Engineer: The target is a carrier domain-containing protein from Chlorobiaceae.

Target sequence: MASLSKDEIREQLLRYLDETFPLFDPEAPDDTPMTEHGVDSLGTTNIVVHLEQRYLIRIDDSEITRANLGSVGALANFLDAKLNA

Starting minibinder: SREELFEALLSYALDFLEEVAGDILSEEEFEEVLDDVEEFLRRKIPFIERKYKRKAREYAEEGVDPEEAEERLEEFIKAAGEEAVAYELERNQ

The two are predicted to dock like this:
Amino acid sequence: MASLSKDEIREQLLRYLDETFPLFDPEAPDDTPMTEHGVDSLGTTNIVVHLEQRYLIRIDDSEITRANLGSVGALANFLDAKLNA
Amino acid sequence: SREELFEALLSYALDFLEEVAGDILSEEEFEEVLDDVEEFLRRKIPFIERKYKRKAREYAEEGVDPEEAEERLEEFIKAAGEEAVAYELERNQ
């Protein structure tokens, strides 16, 4: 059981988003809003399901916020906190 | 070319919009969503072109058969056009 660094988490997120969302730009700044990548509310739901399955965690409805999930940087921070808390 | 890529994206987007919303939207609503999709695609085209070229390069480096690579790139174009429609339909909700 190896702990994941935030950099490793970020790289895993980039691969998933690039493969899953045709309009996602992995070269954009990490603070780019996910909406600018063309991710809608259904896309956000798909991200949540993916994170829960991939990392074996639970994401509460109250945690589904722009602050937690609204950019690559937000996602990486959120997931880092969830996995390394 | 970029113009050819844009035309393909818009063609897939139009086909998808007709399929999913053609019987639901009025003519005016349909035209408005289509205009929004076109504007979105024009803004995103430099990025979509970069991603297309990156994928094409990656397929070549992986030794993907040229016909298979062409199919995958066409599927990417289709998916991108359809995603633009899905995104704009939600915004016009």

Analyst: The structures and binding outcomes we discuss are computed predictions, not measurements.

Engineer: The first trial is K51Y, in the binder's second helix. Lys51 forms a salt bridge with target Asp18 and hydrogen bonds to the target backbone at Asp18, Phe21, Pro22 and Phe24. How does tyrosine fare?

Analyst: It scores far below the start, which remains the running best. No reliable binding arrangement emerges. Tyrosine probably cannot replace a charged amino group that gathers several backbone carbonyls around itself.

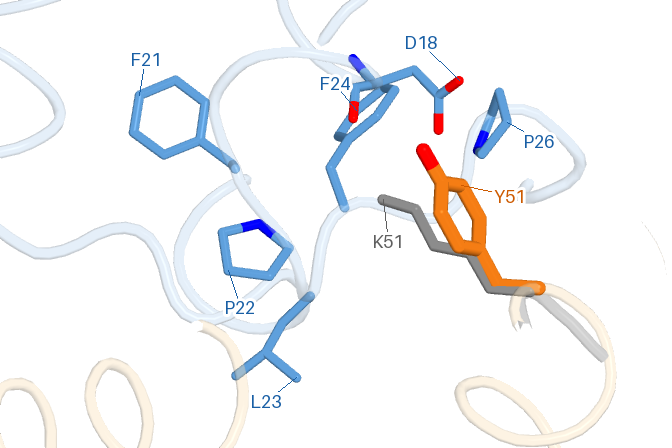
K51Y overlaid on the earlier pose, with the old side chain gray, the new one orange, and target residues including Asp18, Phe21, Pro22 and Phe24 blue. Only one of the repeated predictions is pictured each time, with dashes for its possible hydrogen bonds; only those that persist from model to model count as bonds in the text.

Engineer: What about A84G, in the third helix? Binder Ala84 only grazes target Leu23.

Analyst: It scores about level with the running best and is not kept. Glycine grazes Leu23 too, suggesting that the methyl group contributes little.

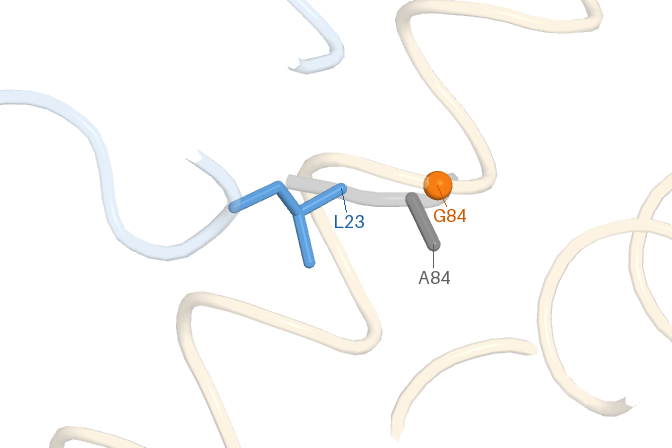
A84G beside target Leu23.

Engineer: Next come E32K and Y87F together. Binder Glu32, in the second helix, has no lasting target contact, while Tyr87, in the third, rests against target Gly38.

Analyst: The pair is predicted to improve binding and becomes the running best. Lys32 also stays clear of the target, while Phe87 lies against target Thr35, Gly38 and Val39. Losing the hydroxyl may let the ring settle more broadly, though neither swap is tested alone.

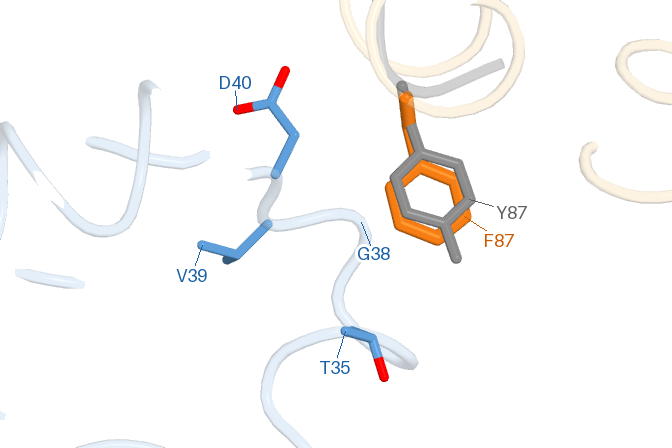
Y87F with target Thr35, Gly38, Val39 and Asp40.

Engineer: And A80N with F87H? Ala80, in the binder's third helix, brushes target Pro22 and Leu23, and Phe87 has the contacts you just described.

Analyst: That scores far below the running best, and the binder's placement becomes uncertain. Asparagine may crowd a tight space, or histidine may be too polar for its patch. The trial cannot separate these possibilities.

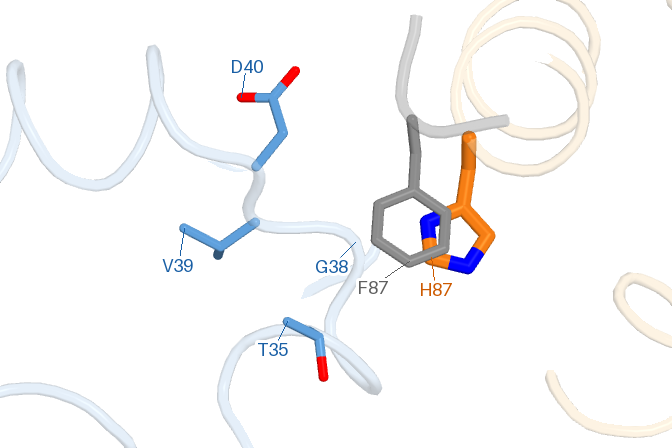
F87H with target Thr35, Gly38, Val39 and Asp40.

Engineer: K44L and F47Y both change the second helix. Binder Lys44 hydrogen bonds to the backbone of target Glu36, and Phe47 sits against target Leu23, Phe24 and Asp25. What happens?

Analyst: Together they are predicted to impair binding, so both are dropped. Leu44 trades the hydrogen bond for contact with Leu23, and Tyr47 retains only Asp25. Binder Phe40 and Arg50 gain contact with target Gly38 and Glu27, respectively, but apparently too little to compensate.

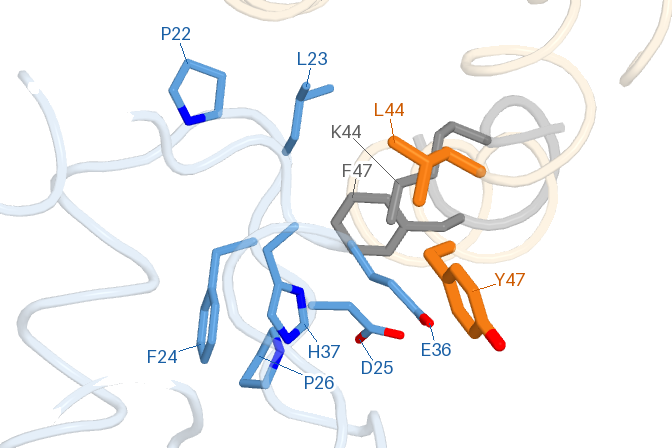
K44L and F47Y with target Leu23, Phe24, Asp25 and Glu36.

Engineer: How does R54H do? Arg54, in the binder's second helix, forms a salt bridge with target Asp18.

Analyst: It is predicted to impair binding severely, leaving no dependable model of the complex. Histidine is shorter and mostly uncharged, so it probably cannot sustain that bridge.

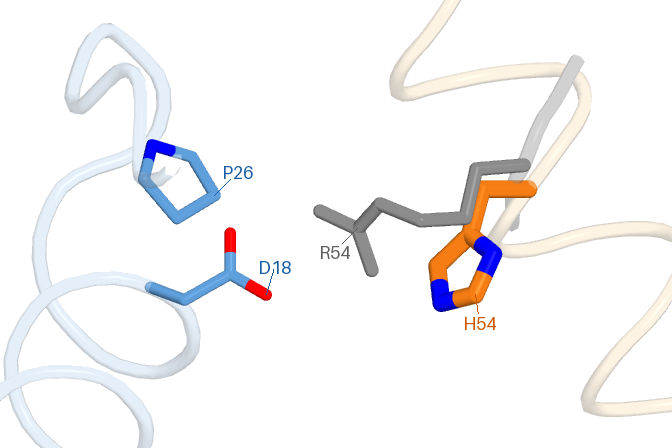
R54H with target Asp18 and Pro26.

Engineer: Then there is F47M, replacing the binder ring that lies against target Leu23, Phe24 and Asp25.

Analyst: This scores far above the running best and takes its place. Met47 keeps those partners, while binder Phe40 gains contact with target Gly38 and binder Lys44 adds a hydrogen bond to the Leu23 backbone. A flexible hydrophobic chain may fit this loop better than either aromatic ring, letting neighboring residues draw closer.

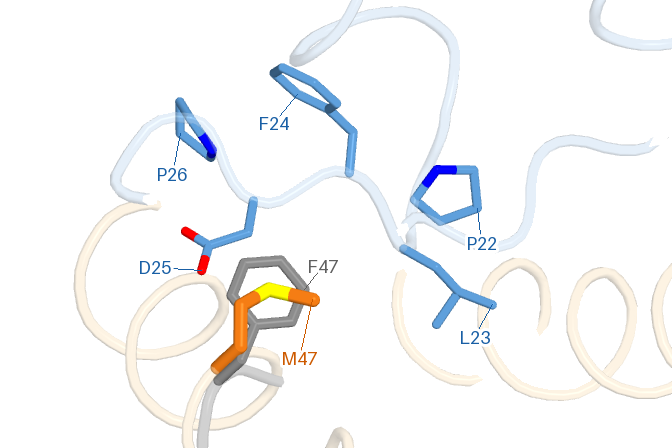
F47M with target Leu23, Phe24 and Asp25.

Engineer: What of R50L with E90D? In the second helix, binder Arg50 now forms salt bridges with target Asp25 and Glu27. In the third, Glu90 touches target Asp40, despite their like charges, and Ser41, hydrogen bonding to the serine's backbone and side chain.

Analyst: The pair scores below the running best. Leu50 has no persistent contact, while Asp90 keeps the hydrogen bonds and stays near Asp40 but loses its packing against Ser41. The missing salt bridges are a plausible cause, though the shorter acid could contribute.

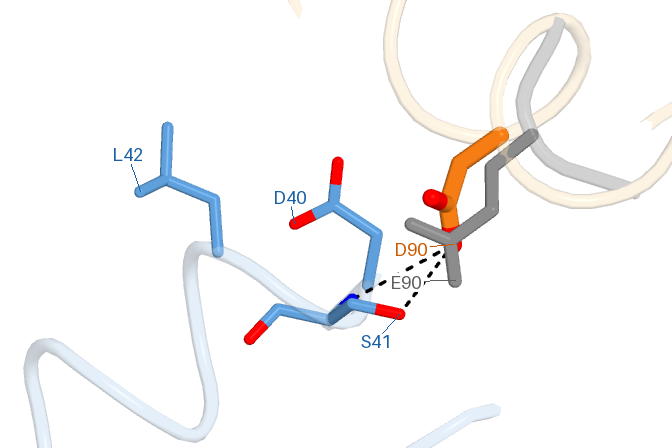
E90D with target Asp40, Ser41 and Leu42.

Engineer: And R54V with E90A? Binder Arg54 pairs with target Asp18, and Glu90 holds target Ser41 beside Asp40.

Analyst: They are predicted to impair binding greatly. Val54 makes no stable contact, and Ala90 touches only Asp40. Binder Phe40 also leaves target Gly38, and binder Glu83 is no longer near Asp40. Any relief from repulsion seems outweighed by losing the salt bridge and hydrogen bonds together.

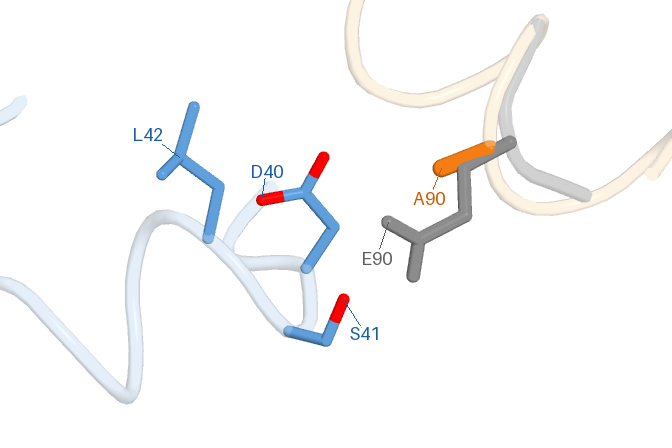
E90A with target Asp40, Ser41 and Leu42.

Engineer: F76I changes the third helix, where binder Phe76 leans on target Pro22. How does it compare?

Analyst: It scores below the running best. Ile76 only skims the proline. Aromatic faces stack well on proline rings, and a shorter, branched chain probably cannot reproduce that fit.

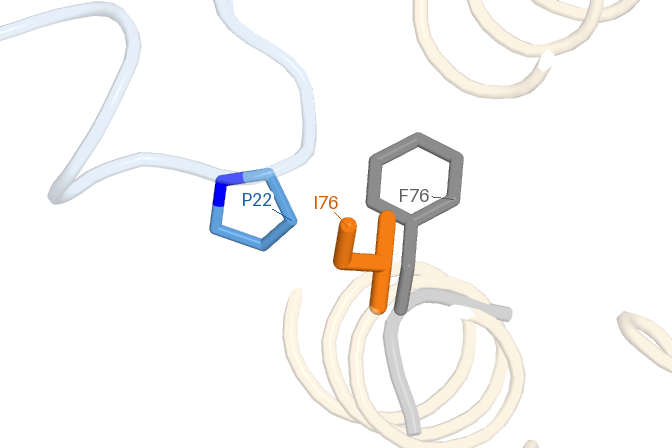
F76I beside target Pro22.

Engineer: What about F76T, at that same contact with target Pro22?

Analyst: Threonine is also predicted to impair binding, so Phe76 stays. Thr76 hardly reaches Pro22. Since both a hydrophobic and a polar replacement fall short, the ring's size and shape seem to matter.

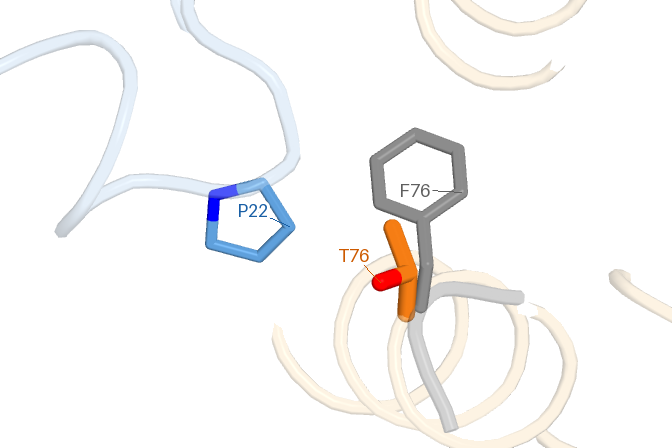
F76T beside target Pro22.

Engineer: Next is E83Q, in the third helix. Binder Glu83 lies against target Pro22 and Leu23, close to the negative charge of Asp40.

Analyst: The swap is predicted to improve binding and joins the running best. Gln83 contacts target Phe21 and Leu23 and hydrogen bonds to the target backbone at Leu23, His37 and Gly38, although binder Ala79 loses contact with Pro22. The amide probably helps both by removing repulsion and by donating hydrogen bonds, which charged glutamate cannot do.

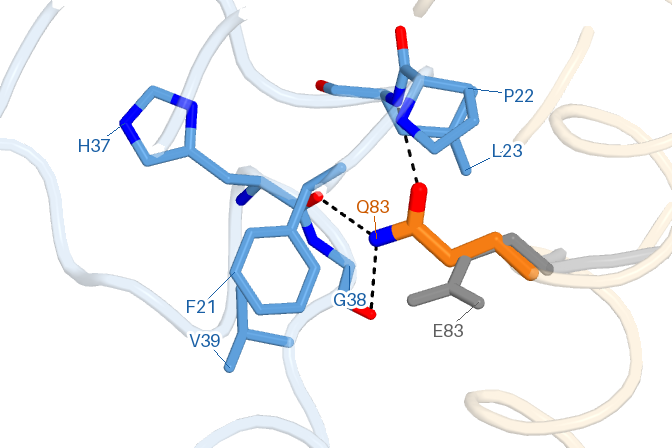
E83Q with target Phe21, Leu23, His37 and Gly38.

Engineer: How about K51E with F76S? Binder Lys51 engages target Asp18 and the nearby loop backbone, while Phe76 covers target Pro22.

Analyst: That design scores far below the running best, with no trustworthy placement on the target. Glutamate would be expected to repel Asp18, and serine is probably too small to cover Pro22. Either or both could be responsible.

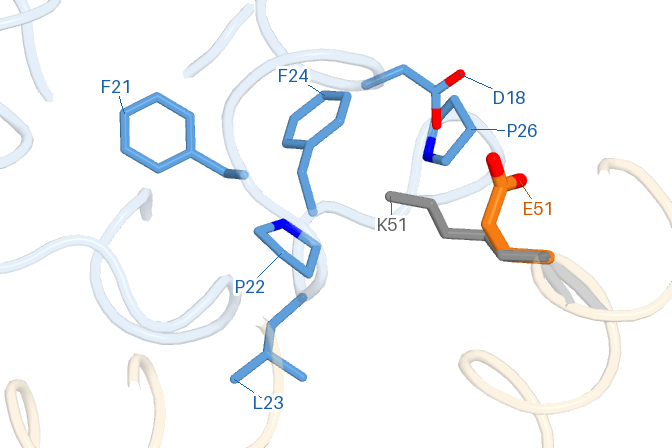
K51E overlaid on the earlier pose, with target Asp18, Phe21, Pro22 and Phe24.

Engineer: What does K44A do? Binder Lys44 now touches target Leu23 and hydrogen bonds to the backbone there and at Glu36.

Analyst: Predicted binding is essentially unchanged, and the running best keeps lysine. Ala44 has no regular target contact. Binder Ala79 regains target Pro22, while Met47 loses target Phe24 and Lys51 loses its bond to the backbone of target Asp18. The contacts don't explain why these losses cost so little.

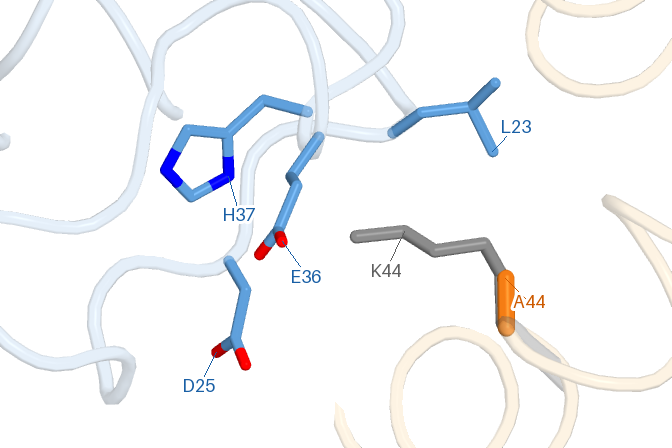
K44A with target Leu23, Asp25, Glu36 and His37.

Engineer: And K44S with K51H? Both binder lysines bond to the target backbone, Lys44 at Leu23 and Glu36, and Lys51 at Asp18, Phe21, Pro22 and Phe24, alongside its Asp18 salt bridge.

Analyst: The combination is predicted to impair binding sharply, and no convincing complex emerges. Since position 44 tolerates alanine, losing Lys51 is the likelier cause, although serine is not tested alone.

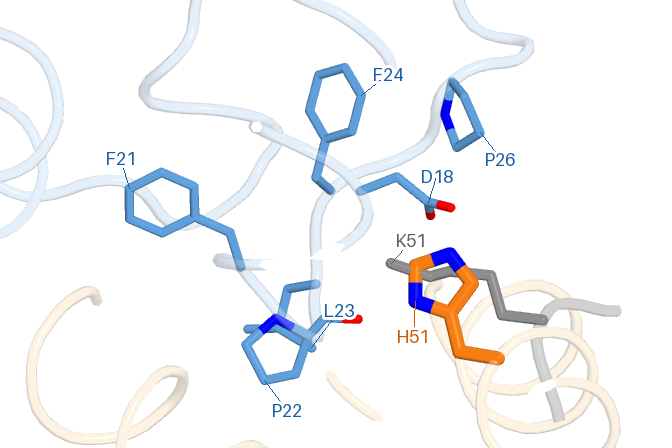
K51H with target Asp18, Phe21, Pro22 and Phe24.

Engineer: What about Q83R? Binder Gln83 touches target Phe21 and Leu23 and bonds to the target backbone at Leu23, His37 and Gly38.

Analyst: Arginine scores below the running best. It keeps Leu23 and forms a salt bridge with target Asp40, but gives up Phe21 and the backbone bonds. Glutamine beats both charged residues here, suggesting that its hydrogen bonding fit matters more than pairing charges.

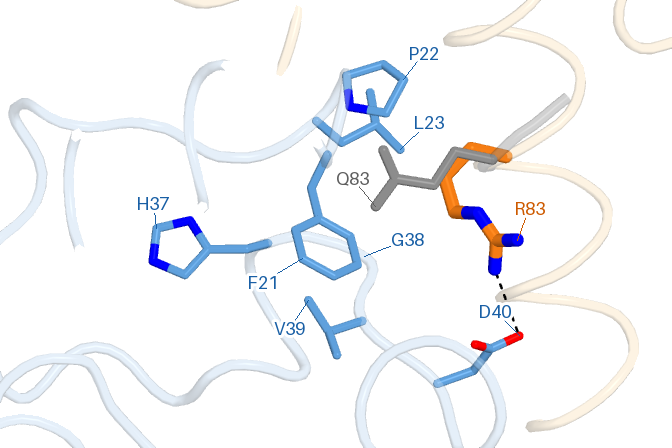
Q83R with target Phe21, Leu23, His37, Gly38 and Asp40.

Engineer: Which design is best overall?

Analyst: The one carrying E32K, F47M, E83Q and Y87F. It scores far above the start, and its interface is predicted with confidence.

Final sequence: SREELFEALLSYALDFLEEVAGDILSEEEFEKVLDDVEEFLRRKIPMIERKYKRKAREYAEEGVDPEEAEERLEEFIKAAGEQAVAFELERNQ

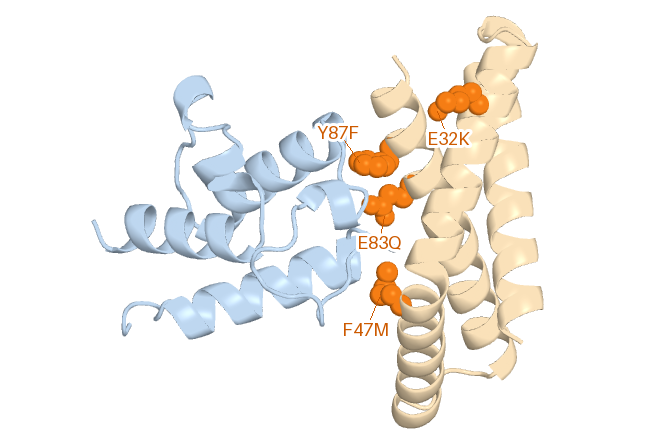
The final complex, with the target pale blue, the binder pale orange, and side chains that differ from the start as orange spheres.

Engineer: So what does this target want from a binder?

Analyst: The predictions favor positive side chains facing the target's acids. Binder Lys51 grips target Asp18 and the loop backbone, and Arg54 also pairs with Asp18. Arg50 bridges to target Asp25 and Glu27, though its contribution is never isolated.

Along the target loop from Pro22 to Asp25, they favor hydrophobic groups of the appropriate shape: flexible methionine at binder position 47 and an aromatic ring at 76, with Phe40 and Ile48 also against target Leu23. Toward target Thr35 through Ser41, they favor neutral glutamine at 83 for backbone hydrogen bonds and, on evidence from paired swaps, phenylalanine at 87 and glutamate at 90.

They argue against removing the charges at binder positions 51 and 54, shrinking 76, or putting a charge at 83. Lys44, by contrast, appears dispensable despite its hydrogen bonds, so a modelled contact alone does not show that a residue is needed.